# Designing an antibody Fv against a cyanobacterial acyl carrier protein

The target, an acyl carrier protein from Cyanobacteriota (possibly just one domain of it): MNTFESIQNTIYDVILMVIPYIEPEELQEDTDIFSLGLDSVNAMRLILHLQTEFGIGFGTADINFENFKTIANIARTVEQKVMLEMVSV

The starting antibody Fv: VH: EVKLVESGGGLVQPGGSLKLSCATSGFNISHYKMYWVRQNSEKRLEWVAFIMDILDRKFYADIVKGRFTISRDNAKNTLYLQMSRLKSEDTAMYYCTRYSRYSSSSSGRFVYRYDWGQGTLVTVSA VL: DIQMTQTTSSLSASLGDRVTISCRASQDIFEILNWYQQKPDGTVKLLIFYADNLESGVPSRFSGSGSGTDYSLTISNLEQEDIATYFCQQYVNKSATFGGGTKLEIL

The two are predicted to dock like this:
Amino acid sequence: MNTFESIQNTIYDVILMVIPYIEPEELQEDTDIFSLGLDSVNAMRLILHLQTEFGIGFGTADINFENFKTIANIARTVEQKVMLEMVSV
Amino acid sequence: EVKLVESGGGLVQPGGSLKLSCATSGFNISHYKMYWVRQNSEKRLEWVAFIMDILDRKFYADIVKGRFTISRDNAKNTLYLQMSRLKSEDTAMYYCTRYSRYSSSSSGRFVYRYDWGQGTLVTVSA
Amino acid sequence: DIQMTQTTSSLSASLGDRVTISCRASQDIFEILNWYQQKPDGTVKLLIFYADNLESGVPSRFSGSGSGTDYSLTISNLEQEDIATYFCQQYVNKSATFGGGTKLEIL
């Protein structure tokens, strides 16, 4: 399993935890998670869990509808943050 | 079965060095976030260091930065904590832990699990 | 860092009692909180994750609750095996921190 695929799997798990009424079959890598009922409070919980799971910090520029719309988009954002953190250290 | 066994603790003088090991079995250490957590004589628990399952990124508590180094040897399935310039406040029981997530078939939610070793005692005393 | 406070450091109760152990965070932690049990022999086990979810294999007499900054662990029908120290832990950010612990003794 490659790094991007591992990131996607972690995001999948976190979303199911944050929105527990989603059936696993409803959630794919390109599913619009806001359409599944992700509200602003649960979006904050999602962000916080992802920060813990990946050891990253999201800034205000990272937190927007497009970046958090799908598992694939979140994974791309996470990968960028992880790589930026390694370069700046 | 998941098993974590710490070793390498002992008595050491201030300014000294010590290397802790955590031998693991039942899982591939490279696939999990791994922690060192310590408990002092007042029973306070604090995280010391952890290593990520992605790109082996390493994180340290401020109180140990520059003095401690976490690492792992995937071929030996072993986690390490290299400690240097030890101080009396580093005296503690040091635990190795594995963080994991799995899907609960009964609840439909993901369950977080921390598997803990038995600990190894480090005493820093003149 | 987010500070976790357990104001009660030691607590005594009788077999069959119901006890509540409190934990307060210095800021909202959005239910991103675990409870641990440490037996007298030093063995540490996770009891509750995400504030109120029971870990597999943990007896149903344990329960967690709370939101915002205030959280609780409740143990009903105390049994001898519940002699332990109980810790809360937030994991909102990379610097996960623990409460100071509450030691439970059974008379």

Binder residues are labelled HC (heavy chain) or LC (light chain), and unlabelled residues belong to the target. Numbering is sequential along each chain, not an antibody scheme. All structures and binding effects here are computed predictions, not experimental measurements.

The site is mostly helical. At the start, CDR-H3 lies against D13, L16, M17, H49 and E53, while CDR-H2 covers F54, the loop residue G55 and the stretch from V82 to M86. The light chain meets the helix running from M44 to T52. Each variant is built on the incumbent, the best design so far, and compared with it.

## 1. LC Y91→F

Binding with LC Y91→F is predicted to hold. This CDR-L3 residue hydrogen-bonds to T52 through its backbone, which phenylalanine does just as tyrosine did. The hydroxyl therefore seems dispensable here. LC F30 picks up a contact with R45, but the starting design remains the incumbent.

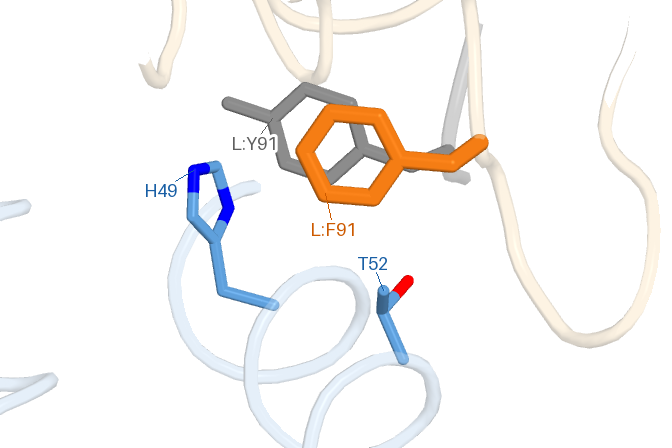
LC Y91→F beside target H49 and T52, with the old side chain in gray, the new one in orange and target residues in blue. Each close-up shows one of several predicted models, with close polar atoms joined by dashes; the text counts only contacts that most of the models share.

## 2. HC I54→W/F110→Y

With HC I54→W/F110→Y, the binder likely ranks alongside the incumbent. In CDR-H2, the bulky tryptophan gives up isoleucine's contact with F54 and reaches T3, I7, E79 and V82. In CDR-H3, tyrosine keeps D13 but trades L16 for V14 and M17, and elsewhere LC K94 slips off G55. Touching more residues brings no net predicted gain, though the two replacements could be offsetting each other. Neither is kept.

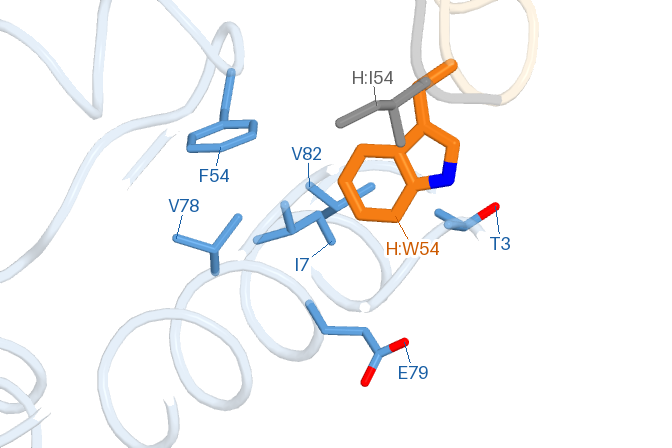
HC I54→W with target T3, I7, F54, V78, E79 and V82.

## 3. HC S103→R/LC Y50→H

Swap in HC S103→R/LC Y50→H and the model predicts a stronger binder. HC S103, in CDR-H3, had no stable contact, and the arginine only grazes Y12. In CDR-L2, the smaller histidine rests on M17, whereas tyrosine rested on H49.

The most striking change is at the unaltered HC R109, which now hydrogen-bonds to the backbone of L16, P20 and I22. Arginine's several donors suit the carbonyls exposed where a helix gives way to a loop. This may explain the gain, but neither replacement can be credited alone. Both enter the new incumbent.

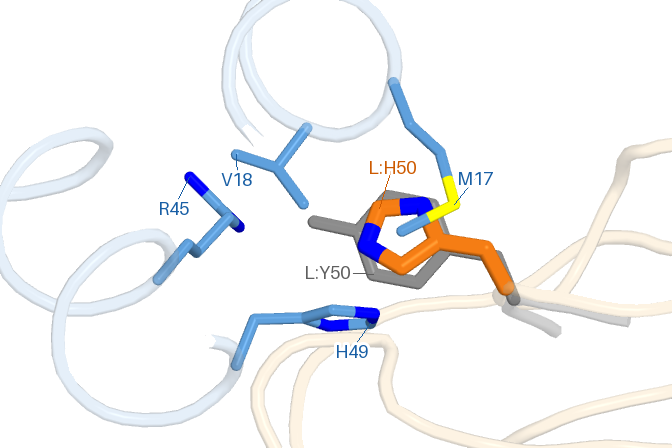
LC Y50→H with target M17, V18, R45 and H49.

## 4. HC R101→K/LC V92→L

The HC R101→K/LC V92→L pair compromises predicted affinity for the target. HC R101, in CDR-H3, forms salt bridges with both D13 and E53 and hydrogen-bonds to T10. Lysine has the same charge, but of these partners it holds only D13, plausibly because one amino group cannot span what a broad guanidinium can. The HC R109 bonds to the target backbone also disappear.

In CDR-L3, leucine preserves the backbone bond to T52 and adds packing on L48. The contacts cast more suspicion on the lysine, although the pair is not separated. The incumbent stays.

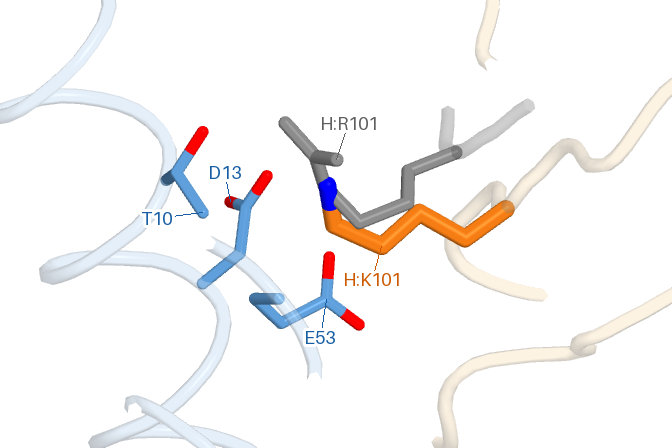
HC R101→K with target T10, D13 and E53.

## 5. HC Y99→F

The predicted effect of HC Y99→F on binding, judged against the incumbent, is a reduction. This CDR-H3 tyrosine packs on E53 and hydrogen-bonds to it. Phenylalanine, lacking the hydroxyl, does neither and merely brushes T52. HC R101 also lets go of T10, and LC H50 of M17. In this setting, the likely cost is a carboxylate losing a partner with nothing to compensate. The variant is dropped.

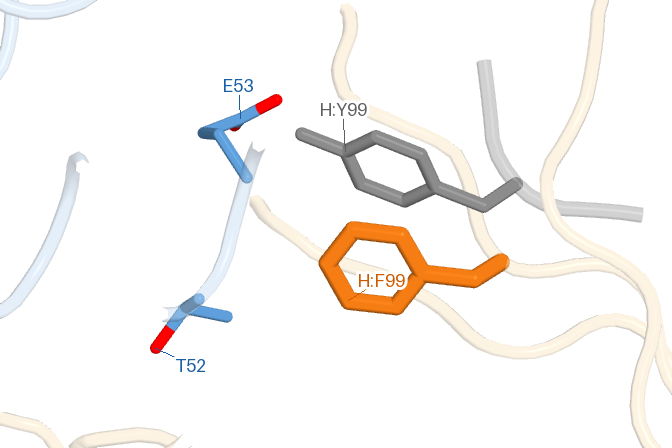
HC Y99→F near target T52 and E53.

## 6. HC F110→P

Binding with HC F110→P is predicted to improve greatly. Phenylalanine packed only on D13 in the incumbent, while the compact proline sits against both D13 and M17. Nearby, HC R103 gains a hydrogen bond to the N9 backbone and packs on D13, and HC R109 reaches P24.

Tyrosine also touched M17 in variant 2 without a net gain, so that contact is probably not the whole explanation. Proline restricts the backbone and may hold CDR-H3 in a shape that presents its arginines well. This variant becomes the incumbent.

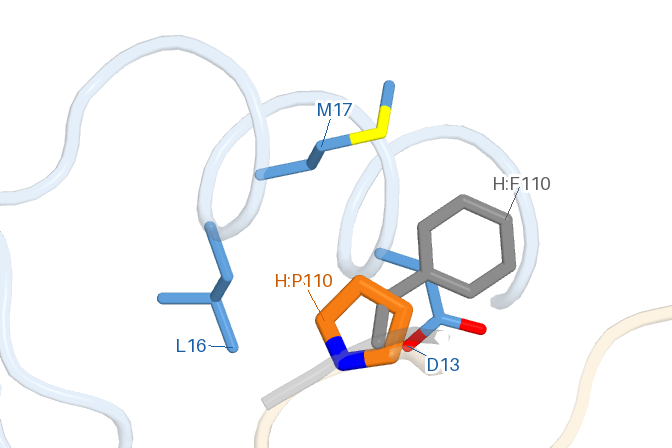
HC F110→P with target D13, L16 and M17.

## 7. LC K94→R

With LC K94→R, the binder likely ranks level with the incumbent. Both side chains at this CDR-L3 position pack on G55 and hydrogen-bond to its backbone. Arginine adds a salt bridge to E85 but gives up packing on I56, apparently an even trade. Lysine is retained.

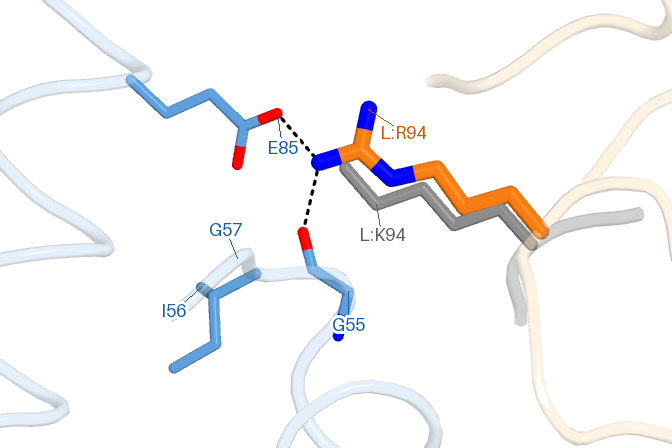
LC K94→R with target G55, I56, G57 and E85.

## 8. HC M52→P

Swap in HC M52→P and the binder is expected to end up much weaker. Methionine's flexible, nonpolar side chain reaches from CDR-H2 to F54, whereas proline makes no lasting contact with the target. HC R57 also loses its packing on V82, and LC K94 its packing on G55. The spread of these losses suggests that proline distorts the loop as well as removing a hydrophobic contact. The incumbent stands.

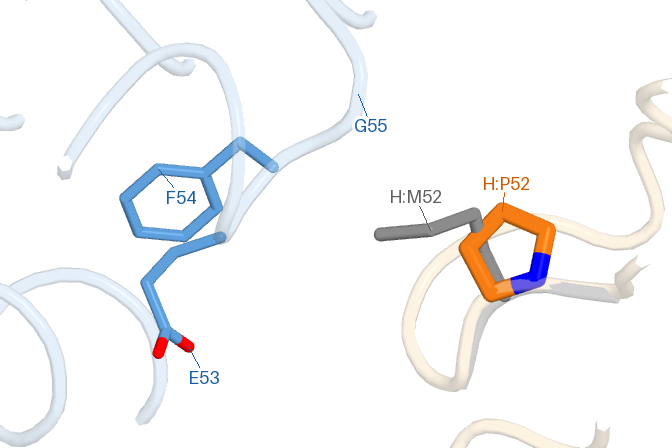
HC M52→P near target E53, F54 and G55.

## 9. HC Y99→F

The HC Y99→F replacement, now made on the incumbent carrying HC P110, spares predicted affinity. As in variant 5, the hydrogen bond to E53 goes, and the ring barely reaches that residue. This time, however, HC Y112 bonds to E53, and LC N93 gains hydrogen bonds to Q51 and T52, while HC R109 leaves P24. A substitute donor may be why the same replacement is tolerated in this background. With no predicted gain, it is not adopted.

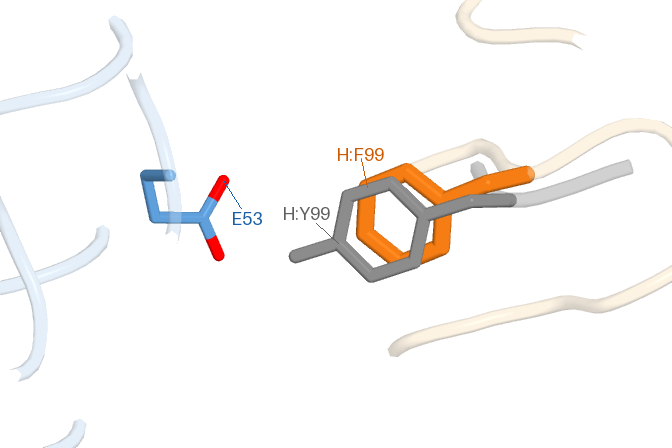
HC Y99→F beside target E53.

## 10. HC L55→V

The computed effect of HC L55→V on binding is neutral. Leucine at this CDR-H2 position packs on M86, and the shorter valine touches both V82 and M86. This nonpolar patch on the target's last helix seems to accept either aliphatic side chain, and leucine stays.

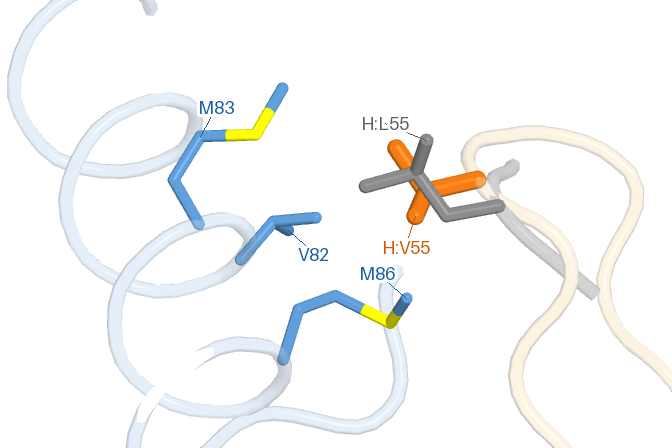
HC L55→V with target V82, M83 and M86.

## 11. HC Y99→L

Binding with HC Y99→L holds in the model. Leucine has neither ring nor hydroxyl, and it loses tyrosine's packing and hydrogen bond with E53 without finding another contact. The rearrangement of variant 9 recurs: HC Y112 takes up E53, LC N93 bonds to Q51 and T52, and HC R109 leaves P24. It seems to matter more that E53 has a donor than which residue supplies it. The incumbent is unchanged.

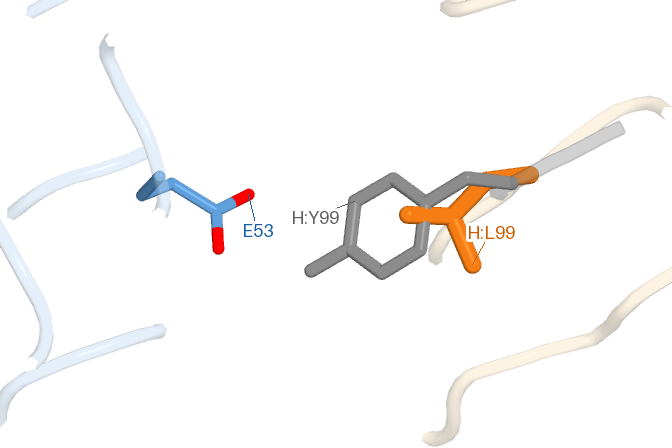
HC Y99→L beside target E53.

## 12. LC N93→H

With LC N93→H, the binder likely ranks about equal to the incumbent. The CDR-L3 asparagine only skims T52. Histidine packs on Q51 and I56, bonds to T52 through its own backbone, and hydrogen-bonds to the backbone of I56. The contacts do not explain why this richer interface brings no predicted benefit. The replacement is not carried forward.

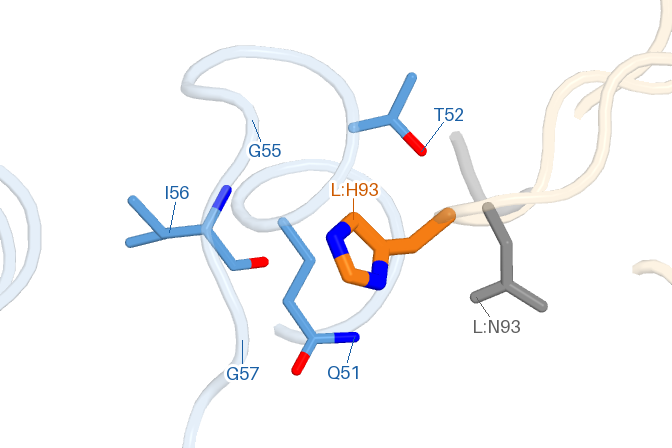
LC N93→H with target Q51, T52, G55, I56 and G57.

## 13. HC Y112→M

Swap in HC Y112→M and the binder is predicted to end up stronger. Both residues pack on M17 from CDR-H3, so the visible differences lie among the neighbours. HC R109 and HC P110 gain packing on L16, and LC H50 on V18. In exchange, HC R103 stops packing on D13, HC R109 leaves P24, and LC H50 loses a hydrogen bond to H49.

A slimmer, more flexible side chain may let the binder settle onto the hydrophobic run from L16 to V18. This variant becomes the incumbent.

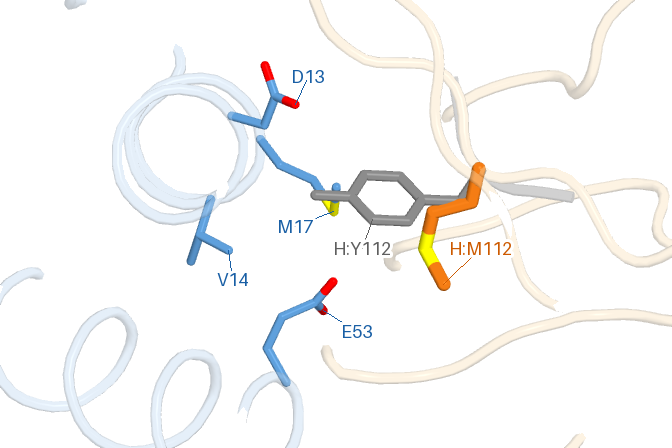
HC Y112→M with target D13, V14, M17 and E53.

## 14. HC I54→L/R101→G

The HC I54→L/R101→G pair severely compromises computed affinity. Leucine keeps I7 and exchanges F54 for V82. Glycine, having no side chain, abandons all of the arginine's interactions with T10, D13 and E53. Packing also fades between HC F59 and G55, HC R103 and Y12, and LC I32 and L48, although LC V92 gains a backbone bond to T52.

Read with variant 4, this points to the loss of HC R101, but neither variant changes that residue alone. Both replacements are discarded.

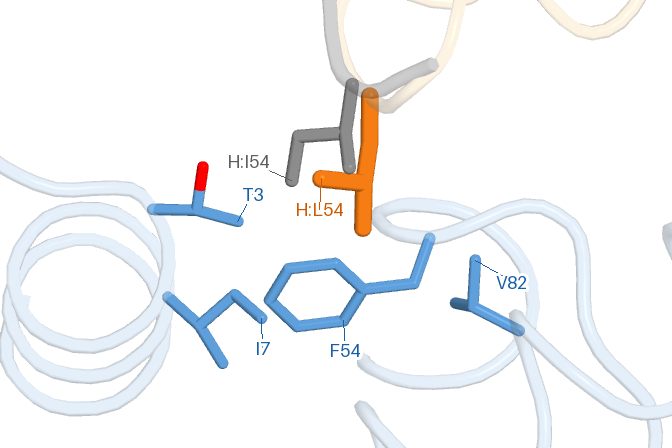
HC I54→L with target T3, I7, F54 and V82.

## 15. HC G108→L

The predicted effect of HC G108→L on binding, relative to the incumbent, is neutral. The CDR-H3 glycine lightly touches L16 and P24. Leucine packs properly on P24, while LC F30 loses M44. There appears to be room for a side chain here but little net reward, so glycine remains.

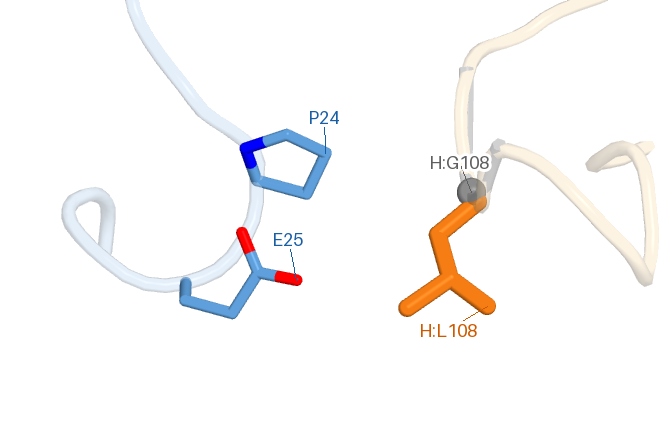
HC G108→L near target P24 and E25.

## The final design and what the target favors

The best design is variant 13, which carries HC S103→R/F110→P/Y112→M and LC Y50→H. It is predicted to bind far better than the start, with a confidently modelled interface.

Its sequence: VH: EVKLVESGGGLVQPGGSLKLSCATSGFNISHYKMYWVRQNSEKRLEWVAFIMDILDRKFYADIVKGRFTISRDNAKNTLYLQMSRLKSEDTAMYYCTRYSRYRSSSSGRPVMRYDWGQGTLVTVSA VL: DIQMTQTTSSLSASLGDRVTISCRASQDIFEILNWYQQKPDGTVKLLIFHADNLESGVPSRFSGSGSGTDYSLTISNLEQEDIATYFCQQYVNKSATFGGGTKLEIL

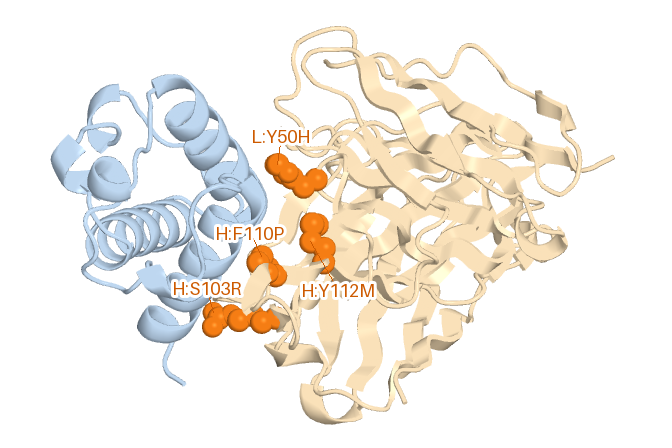
The final complex, with the target in pale blue, the binder in pale orange and side chains that differ from the start as orange spheres.

The predictions favor a CDR-H3 that brings arginines to the target's acids and backbone carbonyls. HC R101 spans D13 and E53, HC R103 engages D13 and the N9 backbone, and HC R109 pairs with E23 while bonding to the backbone of L16, I19 and I22. E53 also appears to want a hydroxyl donor. HC Y99 is best kept, since methionine at HC 112 cannot stand in as tyrosine did.

Around L16, M17 and V18, the predictions favor compact or flexible side chains: proline at HC 110 and methionine at HC 112, with LC H50 alongside. F54 is served by nonpolar HC M52 and HC I54, while HC R57 ties the F54 and G55 backbone to E85. On the light chain, LC F30, LC I32 and LC V92 cover L48, LC E31 pairs with R45, and LC Y91 holds H49 and T52.

The changes to avoid, by these predictions, are proline at HC 52, removal of the HC 99 hydroxyl without a substitute donor, and probably shortening HC R101. HC 55, HC 108, LC 91, LC 93 and LC 94 tolerate the replacements tried, but extra contacts at those positions bring no predicted gain.